# Reading substitutions in a nanobody against an aldo-keto reductase

The target is an aldo-keto reductase from Bacilli: MTLYDKFYLNDGTTLPHVGLGTVHIQGGKGIHQVHSALDVGYRVLDTATGYNNEGMVGEAVRSSSIPREQLYVSDKLPGLAHQYDKAIDLIQETLYRTGLDYFDKYLIHWPNPKEGLYVEAWQALVDAQKYGLIKTIGVSNVFT

The starting nanobody, numbered sequentially rather than by an antibody scheme, is: EVQLVESGGGLVQAGGSLRLSCVASGITISDHLMAWYRQPPGNERDWVATIFRSRLNYADSVKGRFTVSRDNAKNTLYLQMNSLEPEDTATYYCWDWRSRIWGQGTLVTVSS

Predicted complex (target, then binder):
Amino acid sequence: MTLYDKFYLNDGTTLPHVGLGTVHIQGGKGIHQVHSALDVGYRVLDTATGYNNEGMVGEAVRSSSIPREQLYVSDKLPGLAHQYDKAIDLIQETLYRTGLDYFDKYLIHWPNPKEGLYVEAWQALVDAQKYGLIKTIGVSNVFT
Amino acid sequence: EVQLVESGGGLVQAGGSLRLSCVASGITISDHLMAWYRQPPGNERDWVATIFRSRLNYADSVKGRFTVSRDNAKNTLYLQMNSLEPEDTATYYCWDWRSRIWGQGTLVTVSS
């Protein structure tokens, strides 16, 4: 039995899937909580650097019996990284912290897109997508 | 200082094979996203393939014909090119995304 939710992709399509927000899940106990959620049908894991749990989420994914390609892991660009070089460093650091080879989705928090503050950071995500580090890139106007 | 040195290019008949090498210094390639690009005569550089940890990705035009790999002990990136076509004629470049350093390139010419 799975809970269903939908996400918009950068091409405008949607995915029906069950998503687990991890903001309140941390540490070694958190690995068990994630595995229990996977056991009942969750396949989408949402994390961010500000949740202080990327290491746990990554460990839960890597130690799961579910193949990586059947899981959908999303993360977010940390902080207010507007510059391209800073953004690529931060993307790489999120991969290091999680121990994952790629993310299925990666968001920029861009509260005022019309101001153009994140144009260079957006280009870093486009390049990361081209290189296979991120499957789907997107924009969020909320921190959670 | 980061340095990337490509080798293995040359003249090959269509349908043939070549293996390109990129020897790296100043970085440990297993920790980096490494890429191959190519620049056909008179054109811009085009992405060919990337390798990061266990993940390999290819441009559609080379899937099934080209294979990227690395030898961590030799700090060397490879591109195995099979079933070469005249459209594969280009200067091939090794690239490190983190340092944004390019090699000097190696020329591949595929004759019909």
């Amino acid at each position: 039995m799975t809970l269903y939710d939908k996400f918009y992709l950068n091409d405008g399509t949607t995915l029906p899937h069950v998503g687990l927000g991890t903001v309140h899940i941390q540490g070694g106990k958190g690995i068990h909580q994630v595995h229990s959620a996977l056991d009942v049908g969750y396949r989408v894991l949402d994390t961010a650097t500000g949740y202080n749990n990327e290491g746990m989420v990554g460990e839960a994914v890597r130690s799961s019996s579910i193949p990586r390609e059947q899981l959908y892991v999303s993360d977010k660009l940390p902080g207010l990284a507007h510059q391209y070089d800073k953004a690529i460093d931060l993307i790489q650091e999120t991969l290091y912290r999680t121990g994952l080879d790629y993310f299925d989705k990666y968001l920029i928090h861009w509260p005022n897109p019309k101001e153009g503050l994140y144009v260079e950071a957006w280009q870093a995500l486009v390049d990361a997508q081209k290189y296979g580090l991120i499957k789907t890139i997107g924009v969020s106007n909320v921190f959670t | 200082e980061v340095q990337l040195v490509e080798s293995g290019g040359g003249l090959v008949q269509a349908g043939g094979s070549l293996r390109l090498s990129c020897v790296a210094s100043g970085i440990t390639i297993s920790d980096h996203l490494m890429a191959w690009y190519r620049q056909p005569p008179g054109n811009e550089r085009d992405w060919v393939a990337t390798i990061f940890r266990s993940r390999l990705n290819y441009a559609d035009s080379v899937k099934g014909r080209f294979t990227v790999s690395r030898d961590n002990a030799k700090n060397t990136l490879y591109l195995q090119m099979n079933s070469l076509e005249p459209e594969d004629t280009a200067t091939y470049y090794c690239w490190d995304w983190r340092s944004r350093i390019w090699g000097q390139g190696t020329l591949v010419t595929v004759s019909s």

All structures and binding effects described here come from computation, not from measurement.

## R53Y

The binder's R53, in CDR2, hydrogen-bonds to the backbone of target L95 and L100 and rests against Y96 and D101. Would you estimate that R53Y strengthens, weakens or preserves binding?

It weakens binding, by this estimate, and the variant cannot be placed reliably. Tyrosine probably cannot reproduce arginine's reach and multiple hydrogen-bond donors. The starting sequence remains the working design.

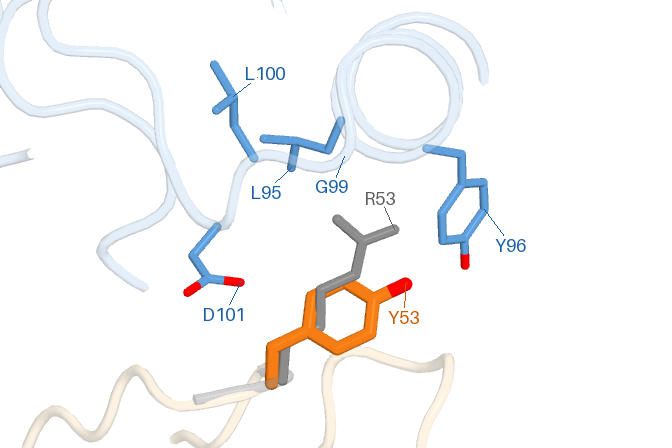
R53Y is shown near target L95, L100 and D101, with the old side chain gray, the new one orange and target residues blue. Throughout, dashed lines are the polar contacts of just the one model drawn; the description keeps to bonds found in a majority of the models.

## R100F

In CDR3, the binder's R100 forms a salt bridge with target D85 and leans on Y84. How does R100F change predicted affinity?

It probably lowers it, leaving the binding position uncertain. A ring might suit the target's tyrosine, but it cannot replace the charge pairing. R100 stays.

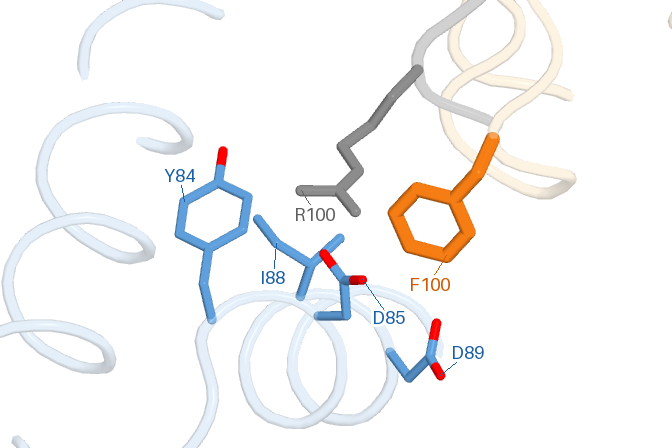
R100F is shown beside target Y84, D85 and D89.

## S54Y/N57D/R98V

In CDR2, S54 hydrogen-bonds to target D101 and N57 grazes Y131 and G132, while R98 in CDR3 hydrogen-bonds to Q92. Which should bind more strongly, S54Y/N57D/R98V or the working design?

The working design is predicted to be far stronger, and the variant has no dependable placement. Two hydrogen bonds are at risk, but the substitutions cannot be judged separately.

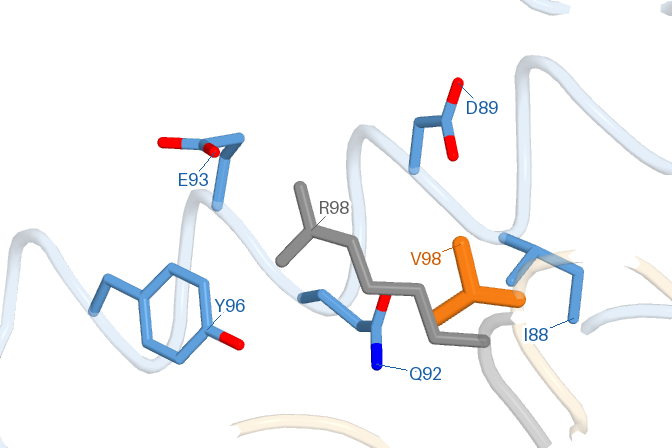
R98V is shown near target D89, Q92 and Y96.

## S54H/R55E/N57L

Between binder S54 and N57, R55 lies against target D101 and Y102 and hydrogen-bonds to the backbone of G132. Is complex formation favored or disfavored by S54H/R55E/N57L?

It is strongly disfavored in the prediction, with no clear arrangement emerging. Glutamate beside the target's D101 could be repelled, though either other substitution may matter as much. None is kept.

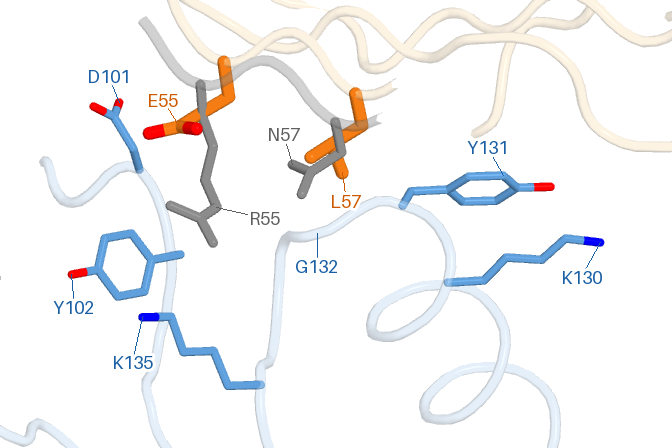
R55E and N57L are shown near target D101, Y102, Y131 and G132.

## D31N

The binder's D31, in CDR1, makes a backbone hydrogen bond to target Y96. Can you tell whether D31N improves affinity?

Yes, predicted affinity improves. N31 keeps the bond and also settles against Y96, perhaps because a neutral amide is easier to bury beside a ring than a charged carboxylate. D31N enters the working design.

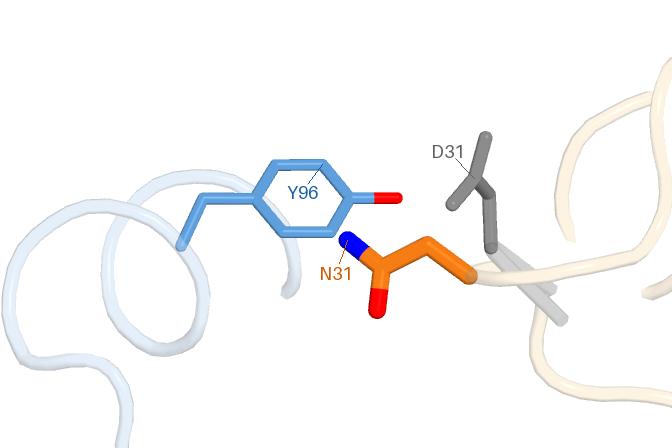
D31N is shown beside target Y96.

## M34I/R55I/W97L

Binder M34 has no lasting target contact, and R55 touches target D101, Y102 and G132. In CDR3, W97 hydrogen-bonds to target Y84 and spreads across I88, Q92, A128, Y131 and L133. What is your estimate for M34I/R55I/W97L: stronger, weaker or unchanged binding?

Stronger, by this estimate, and all three are carried forward. I34 stays off the interface, I55 touches the same residues without the hydrogen bond, and L97 covers only target I88 and Q92. The binder's R100 leaves Y84 and gains a salt bridge with target D89. The smaller leucine may let CDR3 resettle, but no single substitution can take the credit.

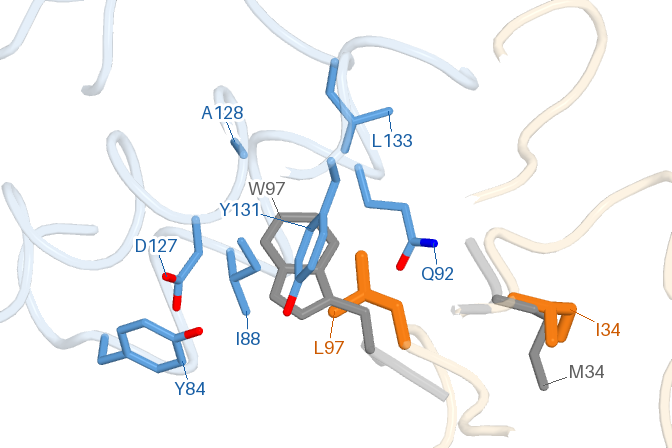
W97L and M34I are shown with target Y84, I88, Q92 and Y131.

## F52D/N57S/R100I

The binder's F52, in CDR2, sits against target L95, D101 and L133. Its N57 now hydrogen-bonds to the backbone of target K130, and its R100 pairs with D85 and D89. What does F52D/N57S/R100I do to affinity?

It probably lowers it sharply, and the modelled complex is unreliable. Putting an acid among leucines and removing the salt bridges are both plausible causes. The working design stands.

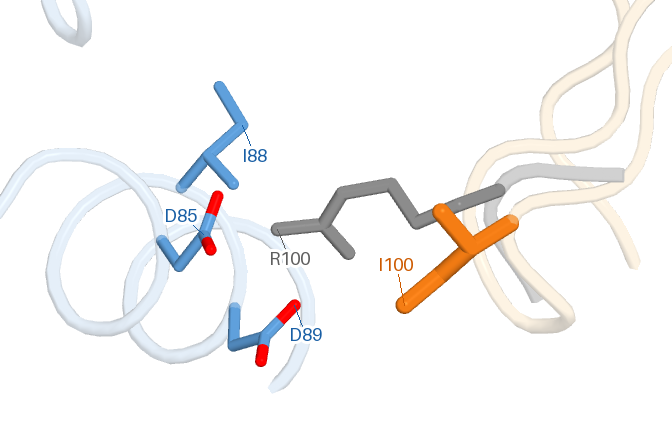
R100I, overlaid on the earlier design's pose, is shown with target D85, I88 and D89.

## L33I/S54T/R100P

In CDR1, L33 touches target Y131 and L133, while binder S54 bonds to D101 and binder R100 holds its salt bridges. How would you rank L33I/S54T/R100P against the working design?

The working design appears to bind far more strongly, and the variant's position is unresolved. Proline removes the charge and restricts the loop, although added branching near the backbone at 33 and 54 could also interfere.

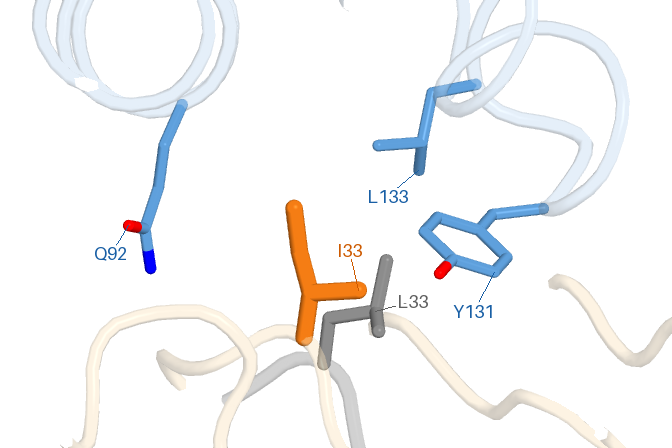
L33I is shown near target Q92, Y131 and L133.

## F52M

The ring of binder F52 lies on target L95, D101 and L133. Does F52M favor or disfavor the complex?

The prediction disfavors it heavily and yields no trustworthy placement. Methionine is hydrophobic too, so the ring's flat, rigid shape seems to matter. F52 stays.

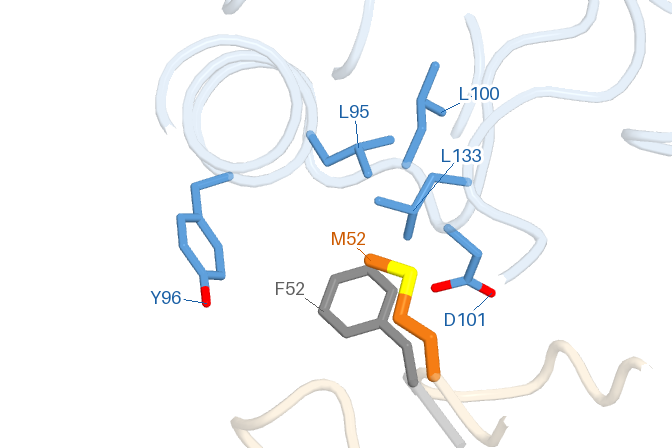
F52M is shown among target L95, D101 and L133.

## F52I

Isoleucine offers a stiffer, branched side chain for that same patch around target L95 and L133. Does F52I improve affinity?

No, predicted affinity drops steeply, again without a settled binding position. Isoleucine probably cannot span the surface that the ring covers, so it is not kept.

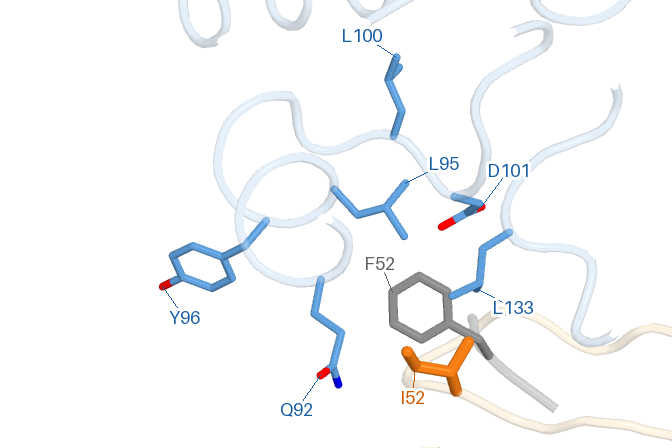
F52I is shown among target L95, Y96, D101 and L133.

## R53N/W95I/L97Q

Binder R53 bonds to the target backbone at L95 and L100. In the binder's CDR3, W95 touches target Y131, and L97 touches I88 and Q92. Would you expect R53N/W95I/L97Q to strengthen, weaken or preserve binding?

It weakens binding greatly, by this estimate, and no convincing complex forms in the model. Shortening 53, shrinking 95 and making 97 polar could each contribute. All three are dropped.

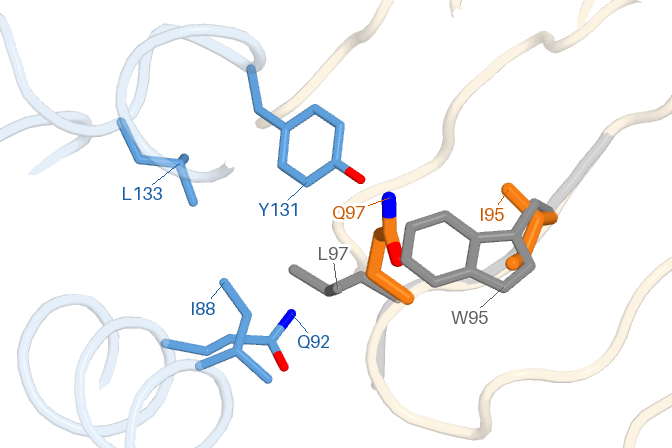
L97Q and W95I, overlaid on the earlier design's pose, are shown with target I88, Q92 and Y131.

## R53M

Besides its bonds to the backbone of target L95 and L100, binder R53 lies along D101. How does R53M, another long side chain, change affinity?

It probably lowers it a great deal, leaving the placement in doubt. Length alone seems insufficient without arginine's charged, hydrogen-bonding tip. R53 stays.

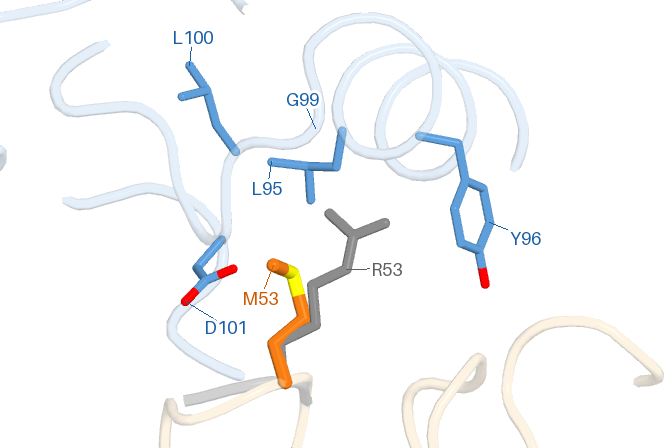
R53M, overlaid on the earlier design's pose, is shown with target L95, L100 and D101.

## T50N/F52W/R98P

In CDR2, T50 now simply rests on target Y131, and F52 covers L95, D101 and L133. Binder R98 only brushes target Q92 and Y96. Which ranks higher, T50N/F52W/R98P or the working design?

The variant appears stronger in the prediction and becomes the working design. N50 hydrogen-bonds to the backbone of Y131, W52 reaches Y96 and bonds to the backbone of D101, and P98 stays peripheral. Binder R53 trades its bond to target L95 for a salt bridge with D101. The new bonds or a stiffer CDR3 may help, but this round cannot separate them.

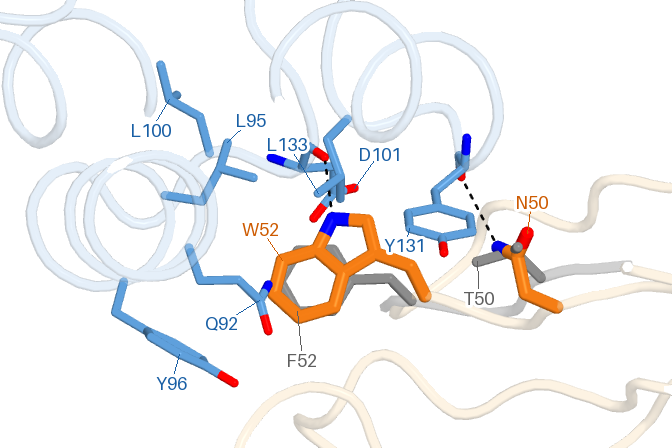
F52W and T50N are shown with target L95, Y96, D101 and Y131.

## W52F

Binder W52 touches target L95, Y96 and L133 and bonds to the backbone of D101. Is complex formation favored or disfavored by W52F, which restores the original residue?

It is favored in the prediction, and W52F is kept. F52 contacts all four residues, while binder R53 gives up its salt bridge, regains its bond to target L95 and touches G99. The smaller ring probably lets CDR2 seat better. This suggests that the previous gain came from T50N, R98P or both.

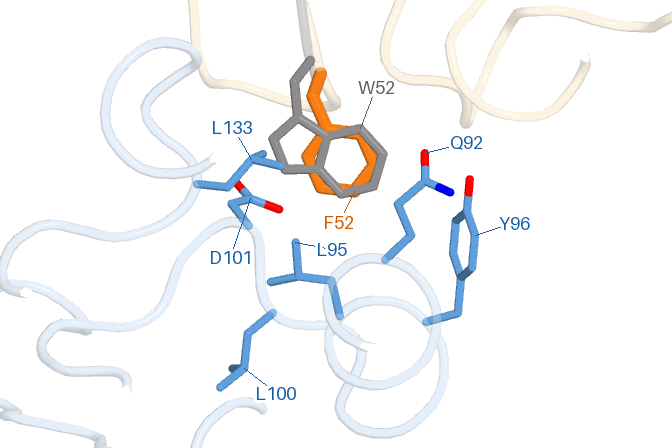
W52F is shown among target L95, Y96, D101 and L133.

## N50G/S54F/L97F

Binder N50 bonds to the backbone of target Y131, S54 bonds to D101, and L97 meets I88 and Q92. Will N50G/S54F/L97F improve affinity?

No, predicted affinity falls sharply, and the variant cannot be positioned with confidence. Removing two polar side chains may be responsible, though the effect of the ring at 97 is unknown. None is adopted.

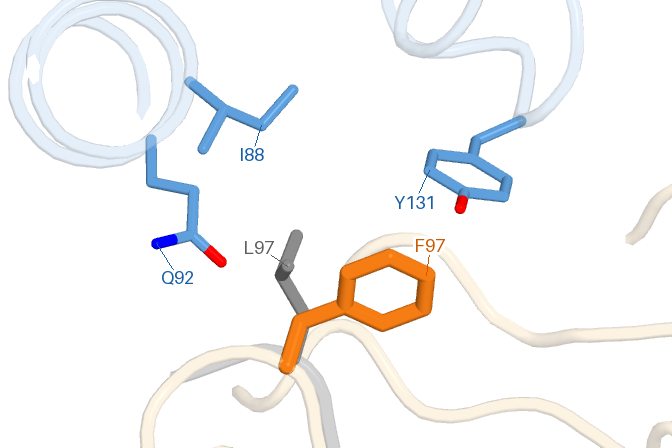
L97F, overlaid on the earlier design's pose, is shown with target I88, Q92 and Y131.

## H32W/N50H/P98T

H32 in CDR1 just grazes target Y96, binder P98 lightly touches Q92 and Y96, and N50 bonds to Y131. What is your best estimate of how H32W/N50H/P98T affects binding?

It weakens binding substantially, by this estimate, with no reliable placement. Histidine may fit poorly against Y131, but the sparse contacts at 32 and 98 say little about their share. The working design is unchanged.

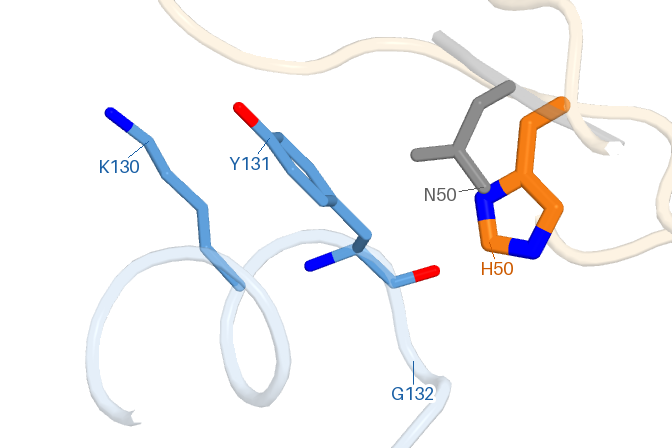
N50H is shown near target K130, Y131 and G132.

## N50G/R53S/L97F

Binder N50 and R53 both hydrogen-bond to the target backbone, at Y131 and at L95 and L100 respectively, while binder L97 touches I88 and Q92. How does N50G/R53S/L97F change affinity?

It probably lowers it severely, and the complex is poorly defined. Serine is likely too short to replace arginine, but N50G/L97F also featured in an earlier large loss, so the blame is unclear. The variant is set aside.

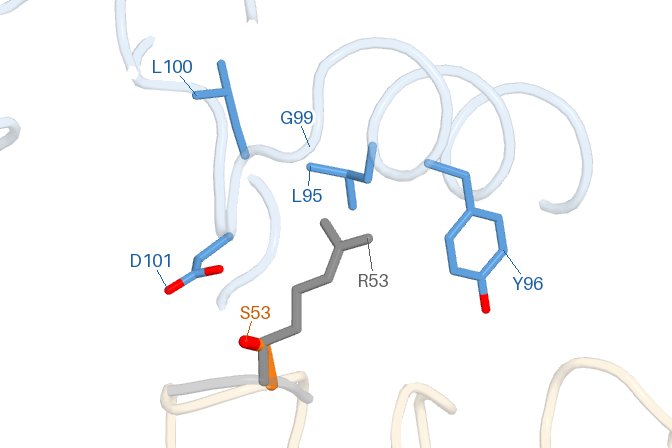
R53S, overlaid on the earlier design's pose, is shown with target L95, L100 and D101.

## R53L

Binder R53 bonds to the backbone of target L95 and L100 and lies against G99 and D101. Which binds more strongly, R53L or the working design?

The working design does, according to the prediction. L53 keeps only the contact with D101, which suggests that the lost backbone bonds are an important part of arginine's contribution.

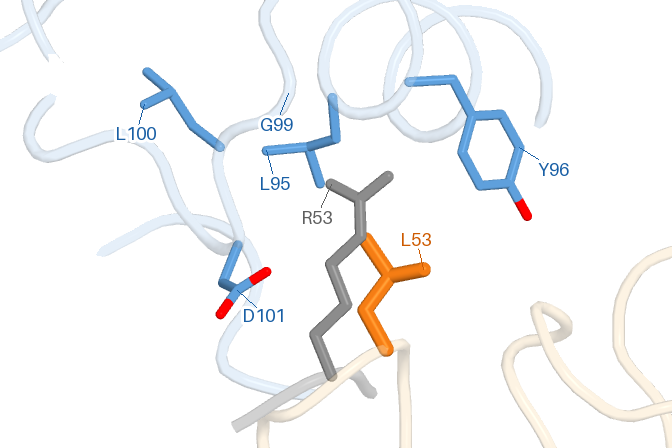
R53L is shown near target L95, G99, L100 and D101.

## What this target wants from a binder

The best design carries D31N/M34I/T50N/R55I/W97L/R98P and is predicted to bind far better than the start, with a confidently modelled interface.

Its sequence is: EVQLVESGGGLVQAGGSLRLSCVASGITISNHLIAWYRQPPGNERDWVANIFRSILNYADSVKGRFTVSRDNAKNTLYLQMNSLEPEDTATYYCWDLPSRIWGQGTLVTVSS

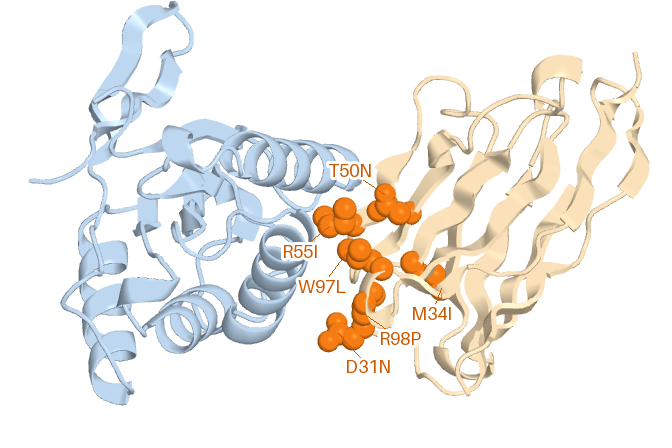
The whole final complex is shown with the target pale blue, the binder pale orange and side chains that differ from the start as orange spheres.

The predictions favor a CDR2 built around an aromatic ring at 52, preferably phenylalanine, on target L95 and L133, and arginine at 53, bonding to the backbone of target L95 and L100. They also favor arginine at binder position 100, facing the target's acidic D85 and D89, and neutral asparagine at 31 against target Y96.

Target Y131 is another hub, surrounded by binder L33, Y37, W47, N50, N57 and W95. Binder S54 hydrogen-bonds to target D101, I55 rests on D101 and G132, and L97 covers I88 and Q92. Support for N50, S54, I55 and L97 is less direct, because those positions only changed alongside others.

The predictions argue against non-aromatic residues at 52 and against replacing either arginine. Extra bulk or contact is no guarantee of a better computed result: phenylalanine outranks tryptophan at 52, and the design improves in a round that shrinks residue 97.